Designing a nanobody against a DUF2267 protein

The target, a DUF2267 domain-containing protein from Hyphomicrobiales, posed a problem of mixed chemistry. Its largely helical site combined leucines, valine and tryptophans with acidic and basic side chains. A binder had to cover the greasy parts without burying polar groups unpartnered. All structures and changes in binding described here came from calculation, not experiment.

Target sequence: MAGTSISTLTHSAQQAQEWVNELALDLSWSHPRAYRLLRCVLHQIRDWLPQEEMADLSAQLPTLIRGVYFEGWDPLVPPVWERLRVVSE

Starting nanobody: QVQLVETGGGLVQAGGSLRLSCATSGFTSRLILSGWYRQAPGKERELVASIIGSRIILYADSVKGRFTISRDNAKNTISLEMNSLKPDDTAVYYCNIINDDQDFEFNWGQGTQVTVSS

In silico complex, binder last:
């Protein structure tokens, strides 16, 4: 019995954790560092898509990852490539 | 310096298939992201498919179910298997990588032309 939590919310958290776990394992990094990289990469992917396709791709993301994908997004400002900054922890 | 060489493009009839290949070299760290982008005449370059890390794969909605991206780390090769091609897939296709050296290098080769006739 997962108890009284809303199962959709619990599943979303598990999916987000699985993505971070997989990336951390692939890179042999800590989970917080892997999360920061995932966020930066998702933002760069978002910014290299036309707005309609950017929105359509978001539907393929787990719900919490979709929230991360849209953090800081401004439809009125053209995207600017930035270096990936994976700072040592 | 990172070098990317795309091959495998060509002319194909609608409904046909092509396999693109990207030979990568000139880096010393792990690949963080591998991807294919395309640019049709009069349009901006856009993402087609991406691999984040080793197993997280994202596709543009317009190609999902028809295209498959893969990467062979031993051969430093990124592939795009394209099936059920449509005239709207006509574009120059470019590969790109991001590695763990903290430089984000836009090393776009000349790309490979894919033309899908109706």
């Amino acid at each position: 019995m997962a108890g009284t939590s809303i199962s959709t919310l619990t599943h979303s958290a598990q999916q987000a954790q699985e993505w971070v776990n997989e990336l951390a394992l692939d890179l042999s990094w800590s989970h917080p560092r892997a999360y920061r990289l995932l966020r930066c990469v998702l933002h760069q992917i978002r910014d290299w898509l036309p707005q309609e396709e950017m929105a359509d791709l978001s539907a393929q993301l787990p719900t919490l990852i979709r929230g991360v994908y849209f953090e800081g997004w401004d439809p009125l400002v053209p995207p600017v490539w930035e270096r990936l900054r994976v700072v040592s922890e | 310096q990172v070098q990317l060489v795309e091959t495998g493009g060509g002319l194909v009839q609608a409904g046909g298939s092509l396999r693109l290949s990207c030979a990568t070299s000139g880096f010393t760290s792990r690949l963080i992201l591998s991807g294919w982008y395309r640019q049709a005449p009069g349009k901006e370059r856009e993402l087609v498919a991406s691999i984040i890390g080793s197993r997280i794969i994202l596709y543009a909605d317009s190609v999902k179910g028809r295209f498959t991206i893969s990467r062979d780390n031993a051969k430093n090769t990124i592939s795009l298997e394209m099936n059920s091609l449509k005239p709207d897939d006509t574009a120059v296709y470019y590969c790109n990588i991001i590695n763990d050296d903290q430089d984000f290098e836009f090393n776009w080769g000349q790309g490979t032309q894919v033309t899908v006739s109706s």

Residues are numbered sequentially along each chain, not by an antibody scheme. Each round introduced mutations into the template, the best nanobody so far, and was judged against it.

Round 1. L31→I/L58→I/I98→V altered three aliphatic residues. L31 in CDR1 had no steady partner, L58 in CDR2 lay against target L57 and L61, and I98 in CDR3 met target L84. Predicted binding was essentially unchanged, and the template stayed. The pose shifted, with I58 touching target W19 and L61 and V98 grazing target Q44, apparently an even exchange of contacts.

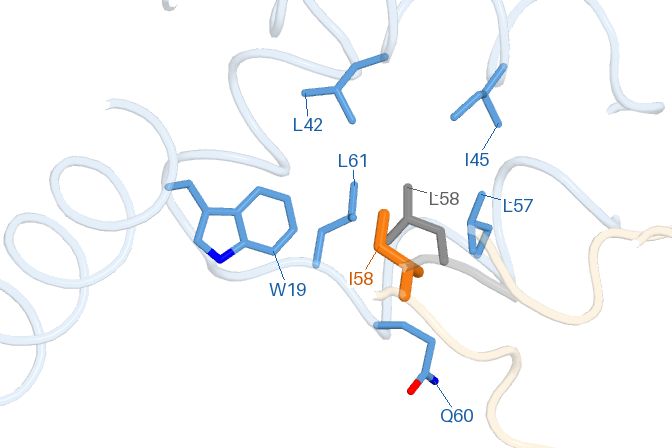
L58→I near target W19, L57 and L61, with the old side chain gray, the new one orange and target residues blue. Only one of the repeated predictions is pictured each time, with dashes for its possible hydrogen bonds; the discussion ignores those that don't recur across predictions.

Round 2. In S54→P/D100→Y/F104→L, CDR2's S54 had hydrogen-bonded to target D26 through both backbone and side chain. In CDR3, D100 had rested against target W29 and F104 had brushed target L84. The set was predicted to be damaging, and no reliable pose emerged. Proline lacks both a hydroxyl and a backbone NH, which may have contributed.

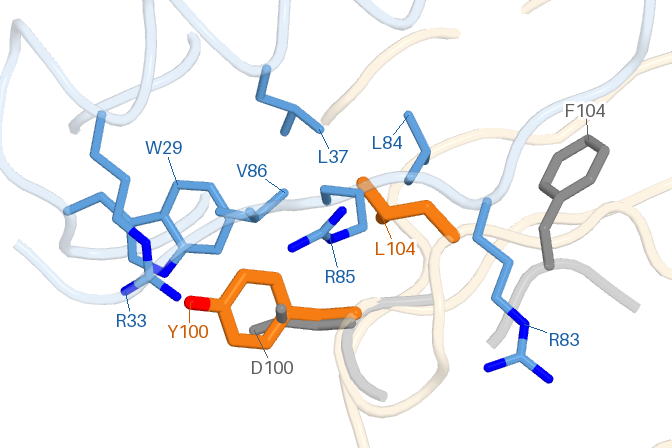
F104→L and D100→Y, laid onto the template's pose, near target W29, R33 and L84.

Round 3. I32→V/R55→S/Q102→D changed one residue in each CDR. I32 had touched target L37, R55 had leaned on target E22, and Q102 had lacked a steady contact. The combination was predicted to be tolerated but was not adopted. V32 still met target L37, S55 hydrogen-bonded to target D26, and D102 found no partner. Losses elsewhere, including I98's contact with target L84, may have offset the new bonds.

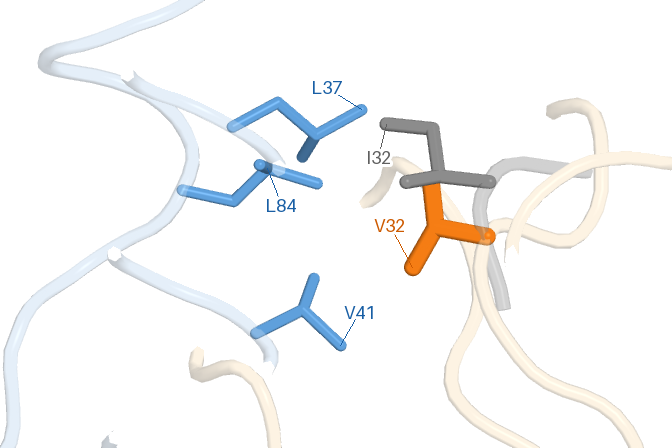
I32→V beside target L37, V41 and L84.

Round 4. I32→M/S54→T/I56→A/F104→I replaced residues that touched target L37, D26, W19 and, lightly, L84, respectively. The calculation strongly disfavored the variant and could not place it with confidence. Alanine would cover less of the tryptophan than CDR2's I56 had, though four simultaneous changes obscured the cause.

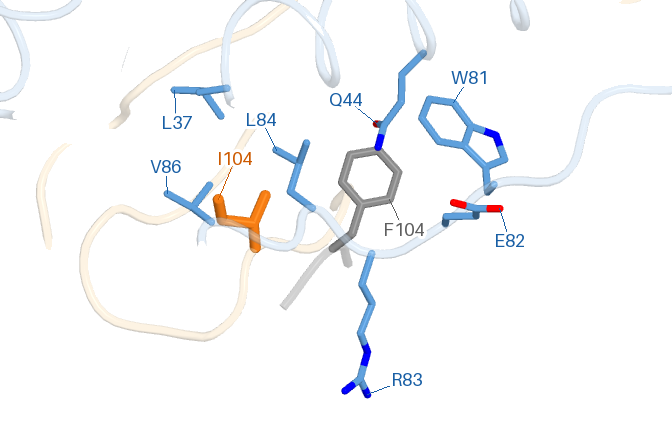
F104→I, laid onto the template's pose, near target L37, Q44 and L84.

Round 5. S50→Y/S54→I/D103→K/F106→L spanned CDR2 and CDR3. S50 had grazed target I45, S54 had bonded to target D26, D103 had no steady partner, and F106 had lain against target W81. A weaker binder was expected, with no dependable pose. Crowding at position 50 or loss of the S54 hydroxyl were possible reasons.

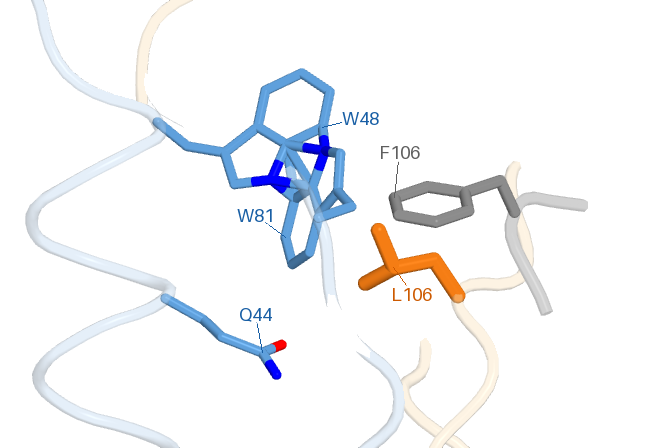
F106→L, laid onto the template's pose, near target Q44, W48 and W81.

Round 6. L33→A/R55→S/E105→I removed CDR1's L33 from against target V41 and R55 from beside target E22, while E105 in CDR3 had no steady contact. Predicted binding improved, and this became the template. S55 joined S54 in bonding to target D26, a carboxylate well suited to hydroxyl and backbone donors. A33 only skimmed target V41, and I105 had no partner. The binder's F104 now lay against target W29, L37 and C40, and its D100 paired with target R33. Because R55→S had also appeared in the neutral round 3, serine alone could not be credited.

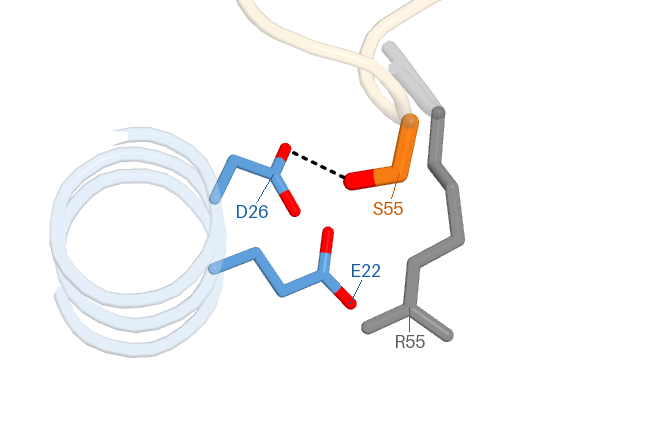
R55→S beside target E22 and D26.

Round 7. R30→K/I32→K/S55→G/I56→T began in CDR1, where R30 had lain along target L27 and bonded to its backbone, and I32 had touched target L27, W29 and L37. S55 had bonded to target D26, and I56 had covered target W19. The mutations were predicted to be very harmful, leaving the pose uncertain. Placing a lysine charge among hydrophobic side chains was one plausible cost.

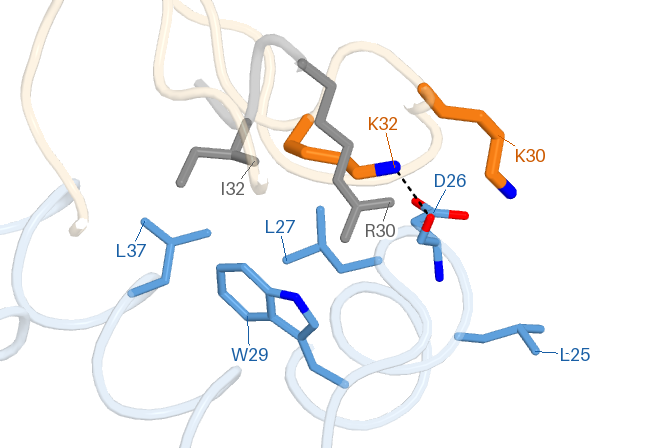
I32→K and R30→K near target D26, L27, W29 and L37.

Round 8. In S50→R/D101→L/F104→L, S50 had lightly touched target I45, CDR3's D101 had no steady partner, and F104 had contacted target W29, L37 and C40. Predicted binding fell sharply, and no credible complex was found. Arginine may have fitted poorly beside the target's isoleucine, and leucine offered less surface than the phenyl ring.

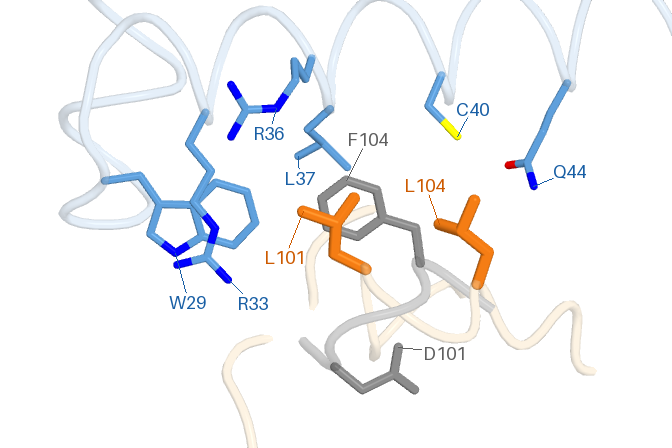
F104→L and D101→L near target W29, R33, L37 and C40.

Round 9. S50→N/S55→R/F104→D changed the serines beside target I45 and D26 and the ring against target W29, L37 and C40. The variant was disfavored by the calculation. N50 made fuller contact with target I45, but R55 only brushed target E22 and D26, and D104 scarcely reached target Q44. The lost hydrogen bonds and aromatic packing probably outweighed that gain.

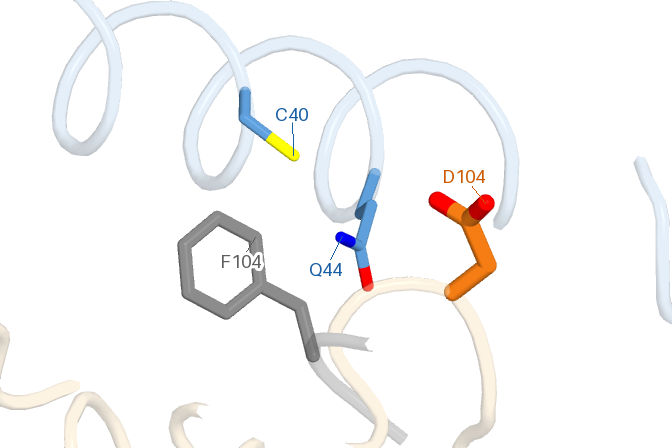
F104→D near target C40 and Q44, with the old binder laid onto the new pose.

Round 10. S54→L/L58→M/F104→I replaced a donor to target D26, a leucine touching target L61, and the ring against target W29, L37 and C40. Predicted binding was reduced. L54 kept the backbone bond but had no hydroxyl, and M58 moved to target W19 and L57. I104 touched target C40 and Q44, bonding to the latter through its backbone, but left W29 and L37. The new contacts seemingly did not repay the old.

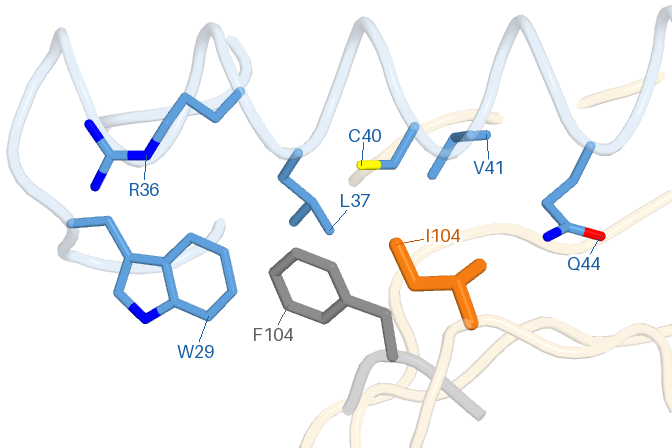
F104→I among target W29, L37, C40 and Q44.

Round 11. I56→V/D100→Q/F104→G involved the contact with target W19, the salt bridge to target R33, and the ring against target W29, L37 and C40. A much weaker binder was expected, and its position was unresolved. Removing a charge and shrinking two hydrophobic side chains could each have contributed.

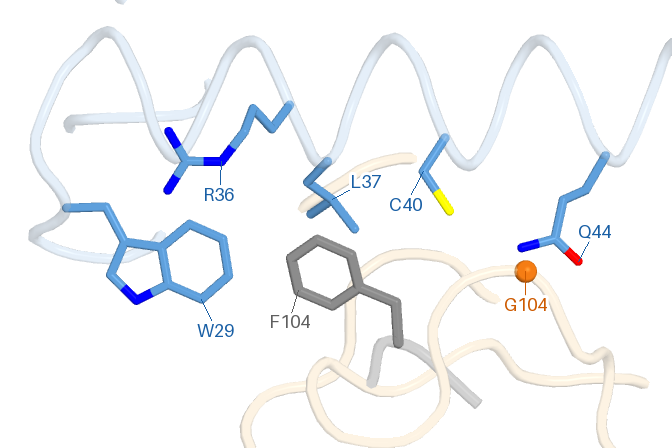
F104→G, laid onto the template's pose, near target W29, L37 and C40.

Round 12. In I32→M/Y59→N/F106→H, I32 had touched target L27, W29 and L37, the backbone of CDR2's Y59 had bonded to target Q60, and F106 had met target Q44. The set was predicted to be harmful. N59 preserved the backbone bond, M32 lost target L27, and H106 moved to target W81. These modest changes did not clearly explain the result.

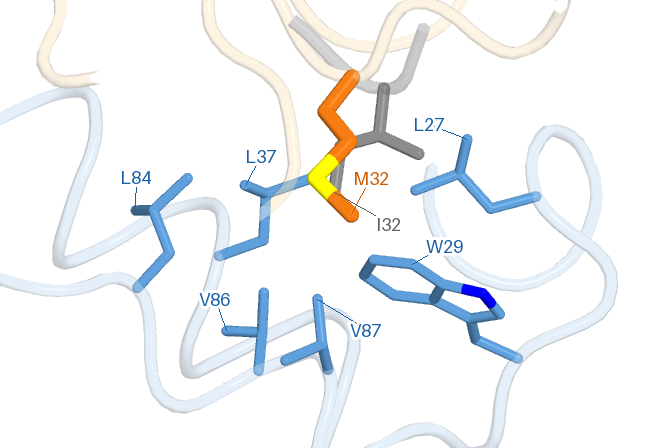
I32→M beside target L27, W29 and L37.

Round 13. R30→A/G53→F/Y59→W altered the arginine bonded to target L27, a CDR2 glycine grazing target L23 and D26, and the tyrosine bonded to target Q60. Predicted binding was greatly reduced. F53 reached target L23 and L27 and W59 kept its backbone bond, but A30 hardly touched target L27. The binder's S55 traded its bonds to target D26 for one to E22, and its I52 lost target L23, suggesting that the added ring displaced the loop.

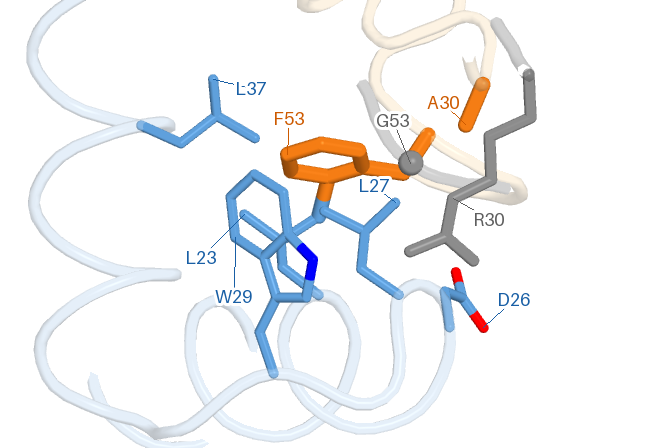
G53→F and R30→A near target L23, D26 and L27.

Round 14. R30→Y/S50→R/F106→E replaced residues beside target L27, I45 and Q44, respectively. The combination was predicted to be severely damaging, and gave no trustworthy pose. Two new charges near a largely hydrophobic helix face may have been costly, as may the loss of the R30 hydrogen bond.

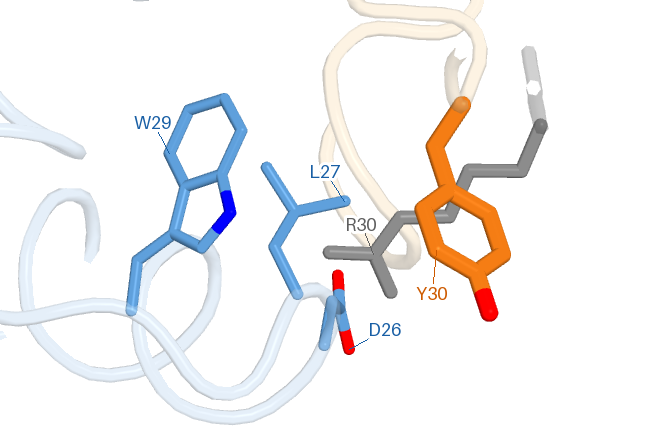
R30→Y, laid onto the template's pose, near target D26, L27 and W29.

Round 15. I56→Y/D100→Q/F104→L/F106→H changed the partners of target W19, of R33, of the W29, L37 and C40 patch, and of Q44. The calculation heavily disfavored it, and the docking was uncertain. With larger and smaller replacements both appearing in poor variants, position 56 seemed sensitive to shape, although it never changed alone.

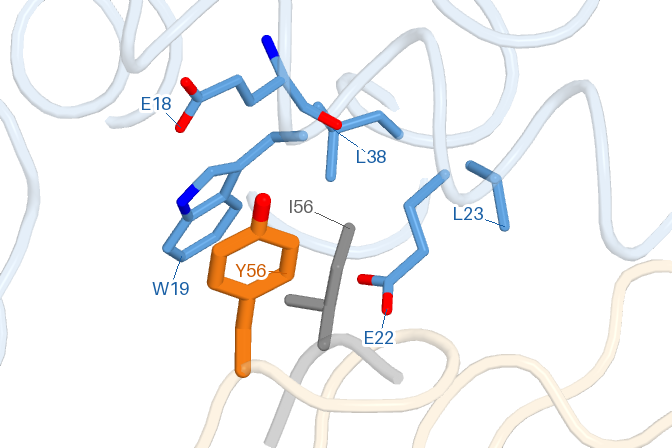
I56→Y near target W19, E22 and L23.

Round 16. S54→A/I56→E/L58→F/Y59→D rewrote CDR2 residues that had contacted target D26, W19, L61 and Q60, respectively. The variant was expected to bind far more weakly. A54 and D59 retained their backbone bonds, and F58 met target W19 and I45. However, E56 sat near target E22, so a hydrophobic contact had given way to likely repulsion, and the S54 hydroxyl was gone.

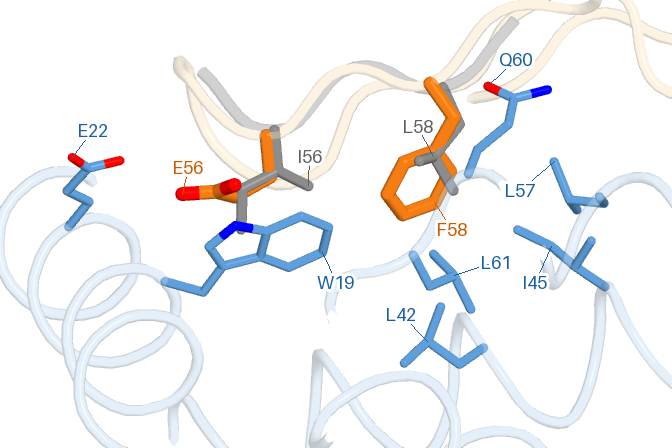
L58→F and I56→E near target W19, E22, I45 and L61.

Round 17. T28→V/I32→V/N99→L/Q102→D changed I32, which touched target L27, W29 and L37, and three residues without steady contacts: T28 in CDR1, and N99 and Q102 in CDR3. The set was predicted to be advantageous and became the template. V32 kept all three contacts, while V28 and L99 made none. D102 formed a salt bridge with target R33 and a backbone bond to target R36, and the backbone of the binder's D101 also bonded to R33. This polar network plausibly helped, but D102 had been unpaired in round 3, so its value probably depended on the surrounding mutations.

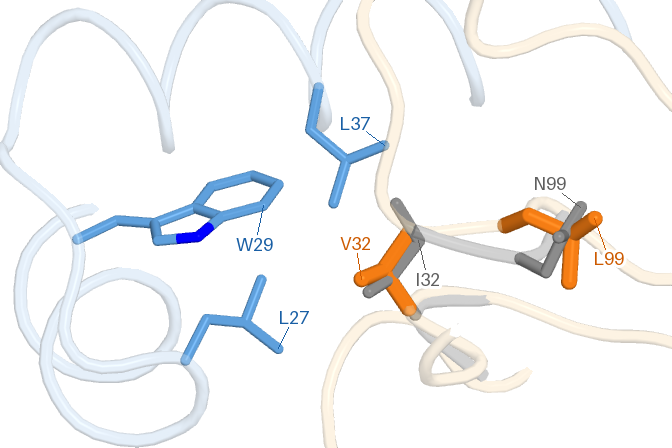
I32→V and N99→L near target L27, W29 and L37.

Round 18. In V32→A/S54→I/S55→L/F106→Y, V32 had touched target L27, W29 and L37, and both serines had bonded to target D26. F106 had lain against target Q44, I45 and W48, with a backbone bond to Q44. Predicted binding declined. A32 kept its partners, but of the serines' bonds only the backbone bond at position 54 survived, and L55 leaned on target E22. Y106 bonded to the backbone of target C40 and left I45 and W48. Stripping both hydroxyls from around the target's aspartate was a likely penalty.

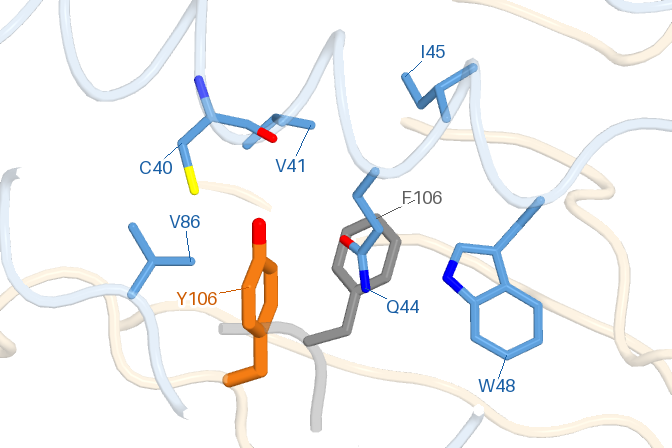
F106→Y among target C40, Q44, I45 and W48.

The best design came from round 17 and carried T28→V/I32→V/L33→A/R55→S/N99→L/Q102→D/E105→I. It was predicted to bind far better than the starting nanobody, although its modelled interface was only moderately certain.

Final nanobody: QVQLVETGGGLVQAGGSLRLSCATSGFVSRLVASGWYRQAPGKERELVASIIGSSIILYADSVKGRFTISRDNAKNTISLEMNSLKPDDTAVYYCNIILDDDDFIFNWGQGTQVTVSS

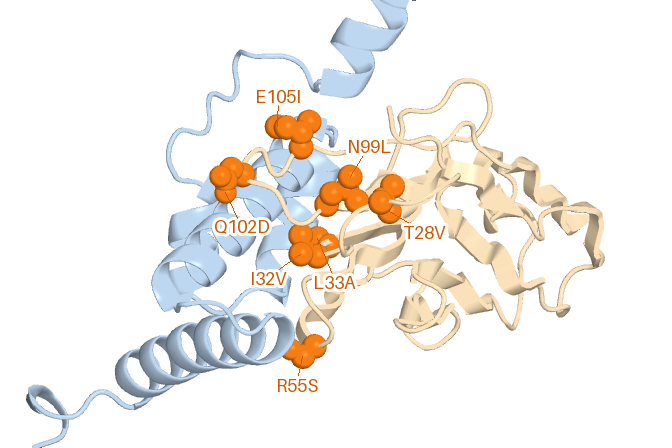
The final complex, with the target pale blue, the binder pale orange and side chains differing from the start as orange spheres.

The predictions favored hydrophobic cover flanked by two polar anchors, though grouped mutations made each preference an inference. One anchor was the serine pair at binder positions 54 and 55, bonding to target D26. The other was the aspartate pair at 100 and 102, bridging to target R33. Between them, the calculations preferred valine or isoleucine at 32 and phenylalanine at 104 against target W29 and L37. The binder's I52 and I56 covered target L23, V41 and W19, its F106 met target Q44, I45 and W48, and its R30 bonded to the backbone of target L27. Framework residues Y37, L47 and W108 extended the cover over target W48 and L49.

Every variant that replaced R30, S54, I56, D100, F104 or F106 was predicted to be weaker. The calculations also argued against enlarging binder positions 50 and 53, adding charge at 32, or placing an acid at 56 beside target E22.